Engineer: The target is a GIY-YIG domain-containing protein from Actinomycetes.

Target sequence: MPGRRYLLTSWLVRAMIPEHTIGTYTLWAPDAPIYIGRSDTCLRRRLIEHTATWAPDTRFTFDVSRTAQDAFAMECSLFHALGDSTSNVEHPPRASRSDPACPFCRSTVTAILDNRLTQGMNQ

Starting binder, an 87-residue minibinder: YFKALKRFEKLLKKFKKGNNTNADALELFDASEDFHKAFKKYRKEMRKAIKKHGDKAKELKAELASLFVKVLFIIKEYHYAFVDFLN

Predicted complex (target, then binder):
């Protein structure tokens, strides 16, 4: 269920998230998000690793993606909205340098919209 | 914060109905940036109040948590609608 915060335990991570699932996640203290991340390969493994690192009352939310590019875009959405509440310092990196840039940075948005107009596009 | 949220929600609701121009997309993006800035300012004020009251801030902490959950829902709705438009 979207927006539900699950207790960050190995049991719940395995119950909620299949192996080899790409996606984005947020870790939560009781009152605020504290970390945003993604896994381009296995969201379950990444979250299980976090169970050893964070306080016992830490919770998680997640979003499943079909591709690393989609997970990157969701991580960017969360970073632009919530990032200054978390320990995240730098803008999320693309999965590959050939992948599209963050769709929520103003320079990227304006470039995409301008390209549609100037190219007379069938996009 | 509350004014920026209301404007963003109104524009997002209209945008989700479809038939949007590039100008519509830019207006929604601008509203999202204004909303993010207002939310950041508002939660910093709430965080200051929580720090000032220490252990007595239980209700403020719960309110802050509820605020983040509401914002998370809105941000995801915006994400899917806006990314779909850009594709």
């Amino acid at each position: 269920m979207p927006g539900r915060r699950y207790l960050l335990t190995s049991w719940l991570v395995r119950a909620m998230i299949p192996e080899h699932t790409i996606g984005t996640y947020t870790l939560w203290a009781p009152d605020a998000p504290i970390y945003i991340g993604r896994s381009d390969t296995c969201l379950r493994r990444r979250l299980i690793e976090h169970t050893a690192t964070w306080a016992p009352d830490t919770r998680f939310t997640f979003d499943v993606s079909r591709t690393a590019q989609d997970a990157f875009a969701m991580e960017c959405s969360l970073f632009h909205a919530l990032g200054d509440s978390t320990s995240n310092v730098e803008h999320p990196p693309r999965a590959s340098r050939s992948d599209p840039a963050c769709p929520f940075c103003r320079s990227t948005v304006t470039a995409i919209l301008d390209n549609r107009l100037t190219q007379g596009m069938n996009q | 914060y509350f004014k920026a949220l209301k404007r963003f929600e109104k524009l997002l609701k209209k945008f989700k109905k479809g038939n949007n121009t590039n100008a519509d997309a830019l207006e929604l993006f601008d509203a999202s940036e204004d909303f993010h800035k207002a939310f950041k300012k508002y939660r910093k004020e709430m965080r200051k109040a929580i720090k000032k009251h220490g252990d007595k801030a239980k209700e403020l902490k719960a309110e802050l948590a509820s605020l983040f959950v509401k914002v998370l829902f809105i941000i995801k709705e915006y994400h899917y609608a806006f990314v779909d438009f850009l594709n």

All structures and binding outcomes discussed here are computed, not measured in any experiment.

The first change is L72→Y, in the binder's helix 3. L72 only grazes the target's W28, T61, L78 and L82. True or false: this mutant is predicted to bind less tightly than the starting design?

Analyst: False; predicted binding is roughly equal, so L72 stays. Y72 sits firmly against all four residues and adds a hydrogen bond to T61. However, the binder's F68 loses its contact with W28, which may offset the gain.

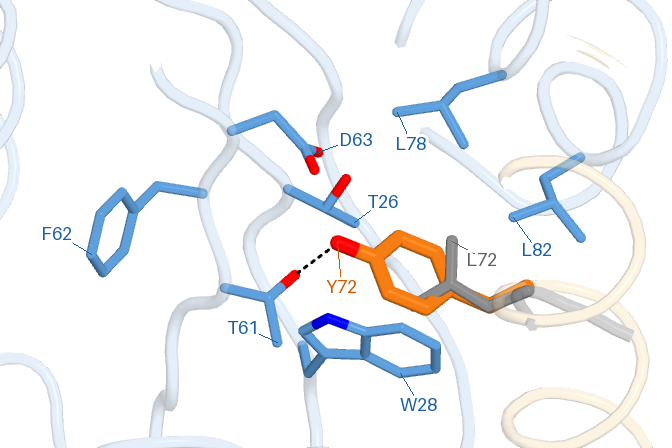
Close-up of L72→Y, old side chain in gray and new one in orange, with target residues including W28, T61, L78 and L82 in blue. Throughout, dashed lines are the polar contacts of just the one model drawn; the text follows the consensus of the predictions, so the two can differ.

Engineer: Next is A65→N, also in helix 3, where the alanine rests against the target's D31. Does it weaken or strengthen the predicted association?

Analyst: It does neither, and A65 is kept. N65 swaps the D31 contact for a hydrogen bond to R5, which suits a polar side chain. Nearby, F68 loses contact with L82 and S85, a plausible reason the new bond brings no net gain.

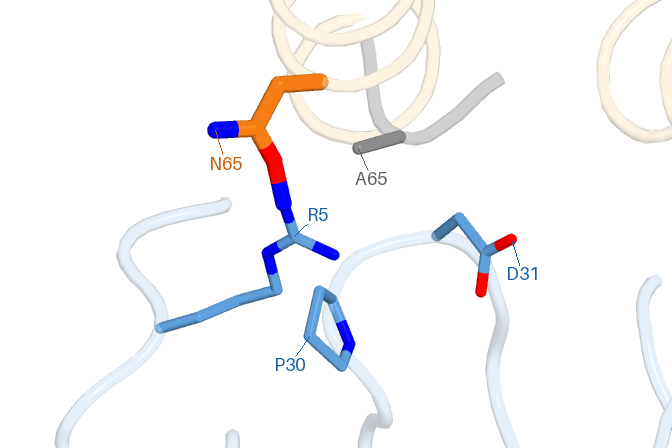
Close-up of A65→N with target residues R5, P30 and D31.

Engineer: Take the same alanine against D31, but apply A65→G. What would you expect?

Analyst: Expect stronger binding, by a plain margin in the predictions. G65 is carried forward. It only grazes R5, W28, P30 and D31 itself, but the binder's V69 now reaches R5 and W28, and F85 meets R116. With no side chain at 65, there may be more room for the neighbors to settle against the target.

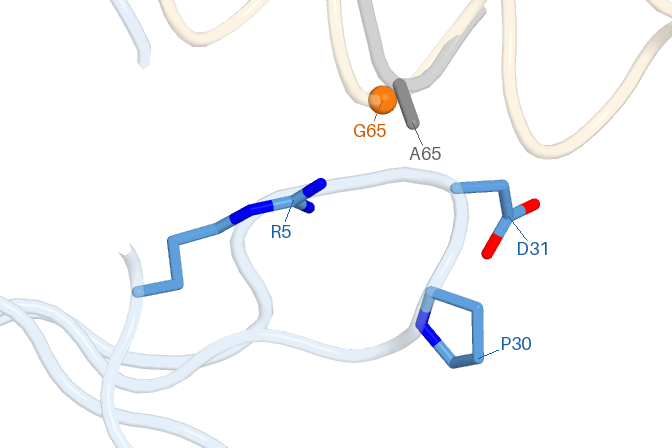
Close-up of A65→G with target residues R5, P30 and D31.

Engineer: On that new best, consider F73→E in helix 3. F73 has no steady contact with the target. Could the change weaken the predicted interaction?

Analyst: Unlikely; it should stay similar, and F73 remains. The E73 side chain hydrogen-bonds to the backbone of G3 and rests against that residue, while F85 loses its contact with R116. A small gain and a small loss may simply cancel.

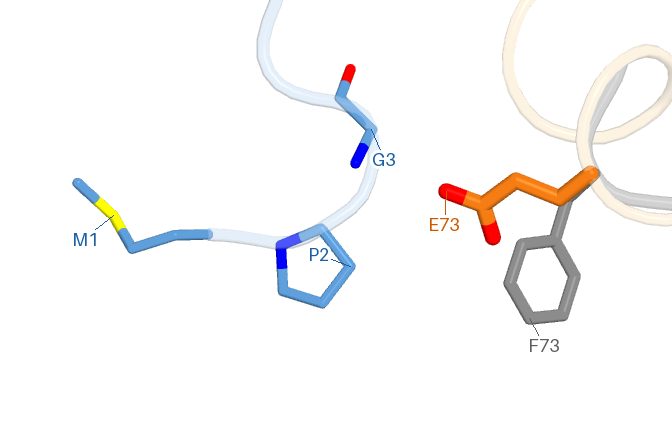
Close-up of F73→E with target residues M1, P2 and G3.

Engineer: Now three changes together in helix 3: F68→I + L72→Y + F73→E. F68 covers W28, A32, P33, L82 and S85; L72 grazes its surroundings, and F73 has no steady contact. Is the mutant expected to be affinity-enhancing or affinity-reducing?

Analyst: Expected to be reducing, so none of the three is kept. I68 retains only W28 and P33. Y72 contacts W28, T61, L78 and L82 and hydrogen-bonds to T61, while E73 just brushes G3. Elsewhere, the salt bridges from K40 to D84 and R47 to D31 disappear. Those losses may outweigh Y72's gains, but the predictions don't say which change is responsible.

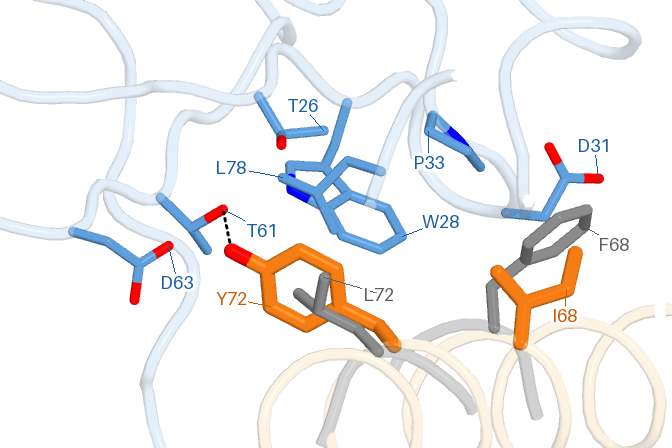
Close-up of F68→I and L72→Y with target residues including W28, D31, P33, T61 and L78.

Engineer: Another triple: D30→S + G65→A + K76→R. On the best design so far, D30 in helix 2 forms a salt bridge with R106, G65 lies near D31, and K76 in helix 3 pairs with D63 while touching M74. True or false: the mutant is predicted to bind less tightly?

Analyst: True, it is predicted to bind less tightly, and the best design so far stands. S30 keeps only a hydrogen bond to R106, A65 makes light contact, and R76 still pairs with D63 but leaves M74. Serine has no charge to offer R106, which may contribute, though the three effects can't be separated.

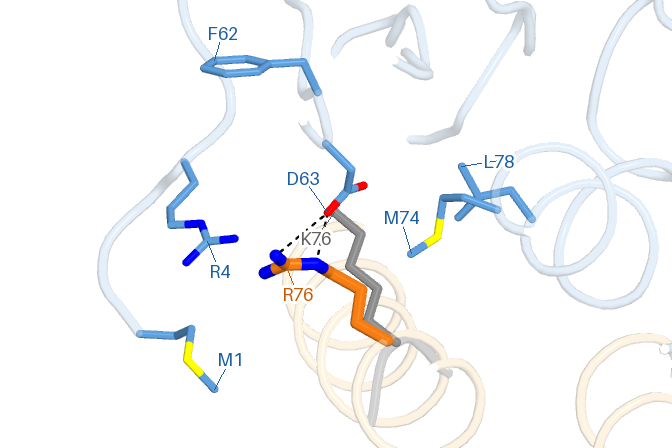
Close-up of K76→R with target residues including D63, M74 and L78.

Engineer: Next is F35→L + L67→E + F68→I. F35 in helix 2 and L67 in helix 3 have no steady target contact, while F68 covers W28, A32, P33, L82 and S85. Does the mutant weaken or strengthen the predicted association?

Analyst: It strengthens it plainly, and all three changes are carried forward. L35 and E67 still don't touch the target, and I68 now meets R5 and W28. L26 gains L113 and F39 gains L82, but the salt bridges from K40 to D84 and R47 to D31 are lost. The contacts don't clearly explain the improvement, and no single change can claim it.

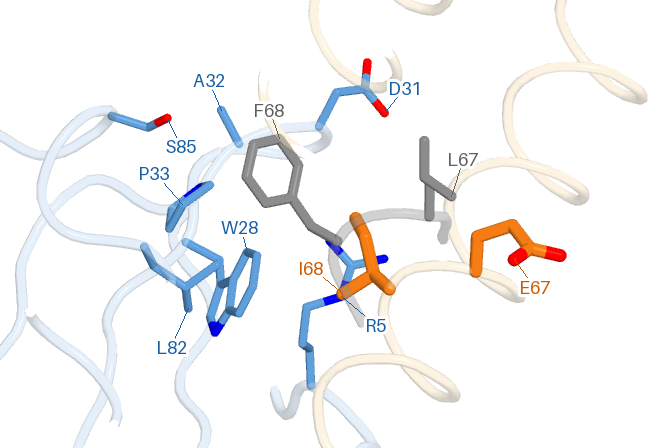
Close-up of F68→I and L67→E with target residues including R5, W28, P33, L82 and S85.

Engineer: On this updated design, try L72→E + I75→L + K76→R, all in helix 3. L72 now rests against G3 and W28, I75 against A81 and L82, and K76 pairs with D63. What would you expect?

Analyst: Expect much weaker binding, according to the predictions; the changes are dropped. E72 keeps W28 but loses G3, L75 keeps A81 but loses L82, and R76 keeps its salt bridge. H79 also loses a hydrogen bond to S77. Placing a charged glutamate against greasy W28 may be part of the problem, but the three changes are untested apart.

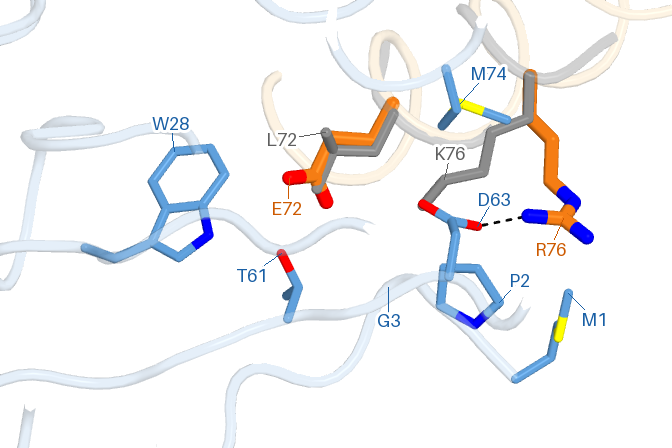
Close-up of K76→R and L72→E with target residues including G3, W28, D63 and M74.

Engineer: A single change in helix 2: K40→R. The lysine lies against D84. Could the arginine weaken the predicted interaction?

Analyst: Unlikely; it should stay similar, so K40 remains. R40 also lies against D84 and adds a salt bridge. Both side chains are positive and suit the acidic D84, which may be why the swap matters little.

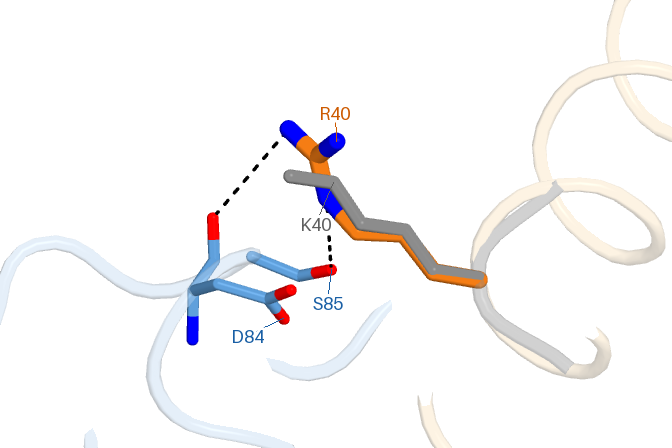
Close-up of K40→R with target residues D84 and S85.

Engineer: Now I68→Y alone, with I68 resting against R5 and W28. Is it expected to be enhancing or reducing?

Analyst: Expected to be reducing, by a plain margin, so I68 stays. Y68 touches W28, A32, P33 and L82, more residues than before, but R5 is lost. R47 and L64 also let go of D31. The bulkier ring may disturb its neighbors, so a longer list of contacts is no guarantee of better predicted binding.

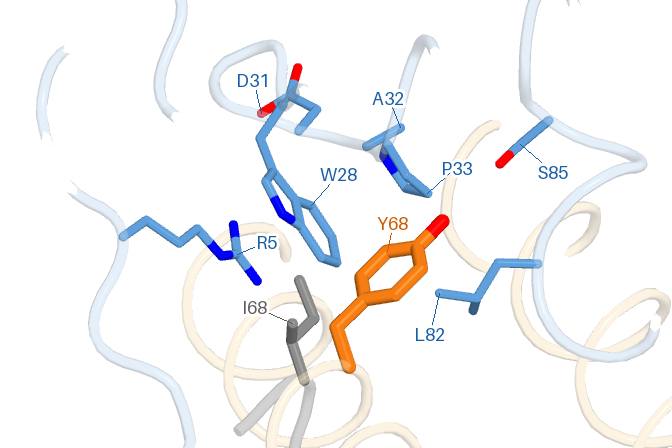
Close-up of I68→Y with target residues including R5, W28, A32, P33 and L82.

Engineer: Then N22→F + L26→F + F73→W. In helix 2, N22's side chain hydrogen-bonds to the backbone of L113, and L26 rests against L113 too. In helix 3, F73 meets P2. True or false: the mutant is predicted to bind less tightly?

Analyst: True, it is predicted to bind less tightly, and the three originals stay. F22 spreads over L113, R116 and L117 but can't replace the side-chain hydrogen bond. F26 still contacts L113, and W73 still contacts P2. The lost bond is one possible cause, not an isolated one.

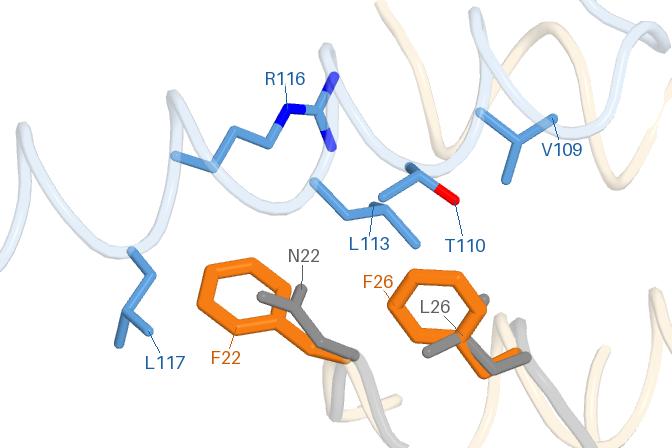
Close-up of N22→F and L26→F with target residues including V109, L113, R116 and L117.

Engineer: Next is H36→Y in helix 2, where the histidine contacts A81. Does it weaken or strengthen the predicted association?

Analyst: It strengthens it plainly, and Y36 is carried forward. Y36 covers H80 as well as A81, although H79 loses its hydrogen bond to S77. The larger aromatic ring probably fills this patch better.

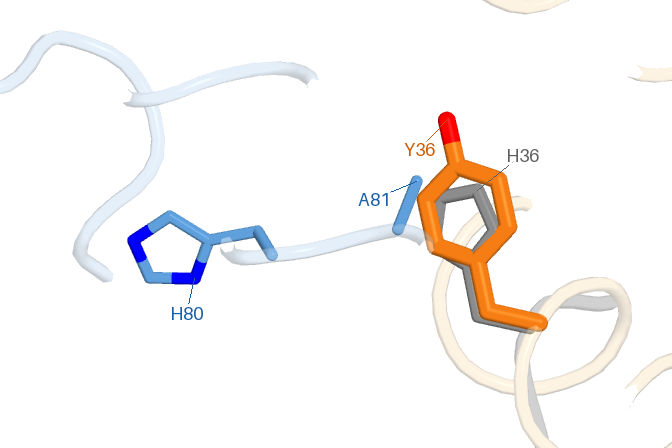
Close-up of H36→Y with target residues H80 and A81.

Engineer: With Y36 in place, what would you expect from A38→S, also in helix 2, where A38 has no steady target contact?

Analyst: Expect roughly unchanged binding in the predictions; A38 stays. S38 doesn't touch the target either. H79 regains its hydrogen bond to S77, with no clear benefit. A small change away from the contact surface would plausibly matter little.

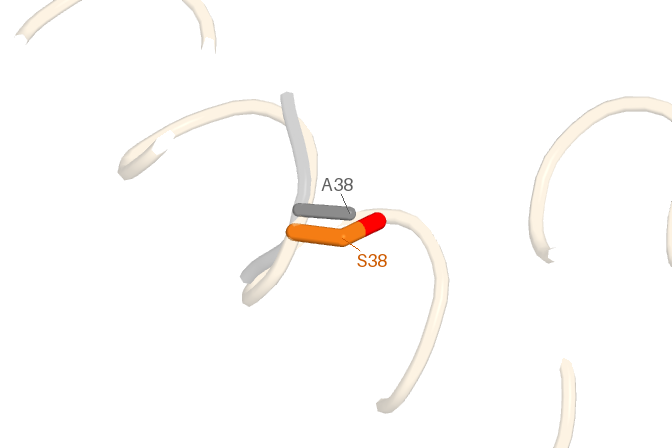
Close-up of A38→S, with no target residue close enough to be drawn.

Engineer: Back to position 36 with Y36→W. The tyrosine covers H80 and A81. Could tryptophan weaken the predicted interaction?

Analyst: Unlikely; it should stay similar, and Y36 remains. W36 keeps A81 but not a steady contact with H80. Another large aromatic seems to serve this patch about equally well.

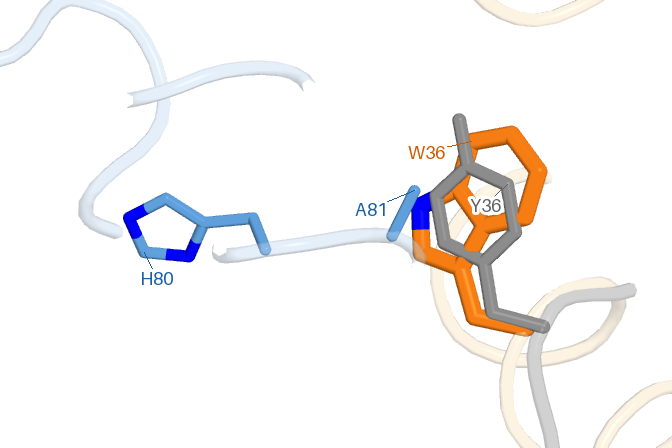
Close-up of Y36→W with target residues H80 and A81.

Engineer: And Y36→T, replacing the same contacts with H80 and A81: enhancing or reducing?

Analyst: Expected to be strongly reducing, so Y36 stays. T36 reaches only A81. R43 loses P33 and I75 loses L82, while H79 regains its bond to S77. Threonine is probably too small to fill the space the ring occupies.

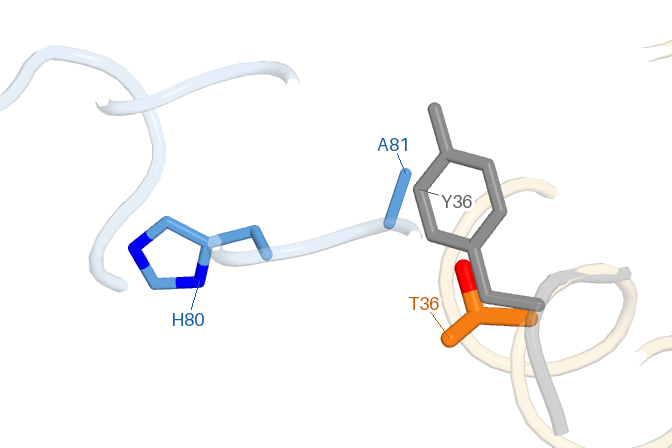
Close-up of Y36→T with target residues H80 and A81.

Engineer: Consider E33→Q + I75→Q + H79→A. E33 in helix 2 forms a salt bridge with R106. In helix 3, I75 rests against A81 and L82, and H79 against A73, M74, S77 and F104. True or false: the mutant is predicted to bind less tightly?

Analyst: True, and by a large margin in the predictions; all three changes are rejected. Q33 only brushes F104 and R106, without a salt bridge. Q75 trades A81 and L82 for S77 and L78, with a hydrogen bond to S77. A79 keeps just M74 and F104. Lost charge pairing and lost side-chain bulk may both contribute, but their shares are unknown.

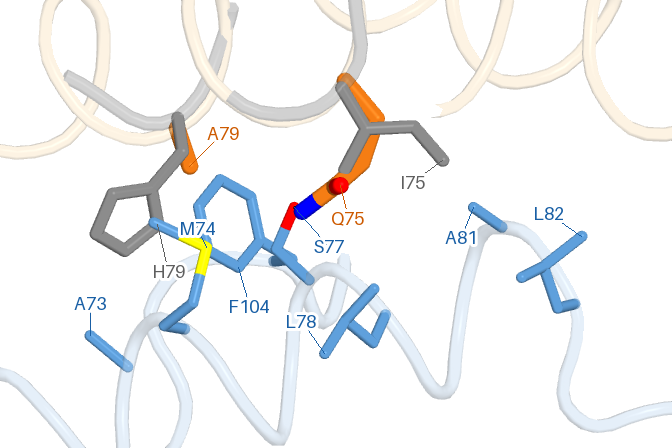
Close-up of I75→Q and H79→A with target residues including M74, S77, A81, L82 and F104.

Engineer: Finally, Y36→L + R43→K + Y78→F. Y36 covers H80 and A81, R43 in helix 2 rests against P33 and hydrogen-bonds to S85, and Y78 in helix 3 lies against F104. Does the mutant weaken or strengthen the predicted association?

Analyst: It weakens it greatly, and the best design so far is unchanged. L36 still touches H80 and A81, and F78 still touches F104. K43 keeps S85 and pairs with D84 but leaves P33. F39 also loses L82, and R47 and L64 lose D31. Losing the aromatic ring at 36 may matter, but the contacts don't fully explain so large a drop.

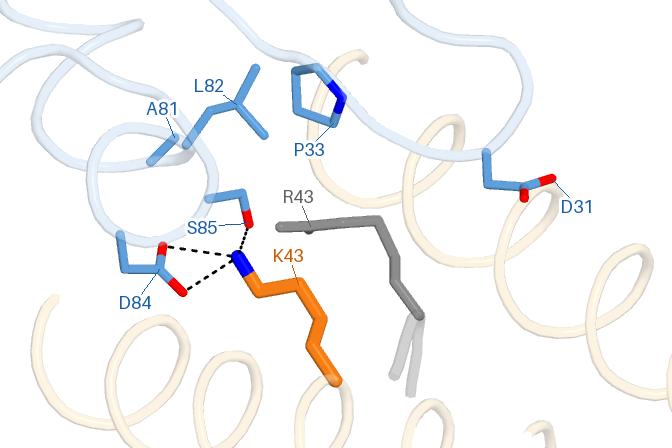
Close-up of R43→K with target residues including P33, L82, D84 and S85.

Engineer: Which design comes out best overall?

Analyst: The one carrying A65→G, F35→L, L67→E, F68→I and H36→Y. It is predicted to bind far better than the starting design, with a confidently modelled interface.

Final sequence: YFKALKRFEKLLKKFKKGNNTNADALELFDASEDLYKAFKKYRKEMRKAIKKHGDKAKELKAELGSEIVKVLFIIKEYHYAFVDFLN

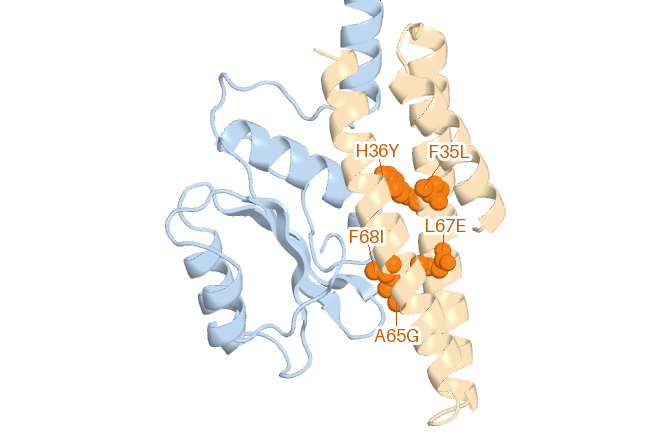
The whole final complex, with the target in pale blue, the binder in pale orange, and the side chains that differ from the start as orange spheres.

Engineer: So what does this target want from a binder?

Analyst: The predictions favor two helices that match its greasy and charged patches. At 36, facing H80 and A81, they favor a large aromatic: tyrosine and tryptophan are about equal, and threonine is much worse. At 65, near D31, glycine beats alanine, and asparagine offers no gain over alanine. At 68, beside W28, isoleucine beats tyrosine, though its advantage over the original phenylalanine was only seen alongside other changes.

Charge should be matched. A positive residue at 40 suits D84, with lysine or arginine about equal. D30 and E33 face R106, and K76 faces D63. Mutants altering these three did worse, but always with other changes, so keeping them is the cautious choice. The same goes for N22, whose side chain bonds to the backbone of L113, and for I75 and H79, which cover the surface from A73 to L82. F29, Y78, F82 and V83 gather around F104; of these, only Y78 was varied, and not alone.

Some positions look forgiving: 38 accepts serine, and in earlier designs 72 accepted tyrosine and 73 accepted glutamate. What the predictions most clearly advise against is a small side chain at 36 or a bulky ring at 68. Glutamate at 72 is a more tentative warning, since it was only tried in company. And a new hydrogen bond or a longer contact list shouldn't be taken as an improvement by itself.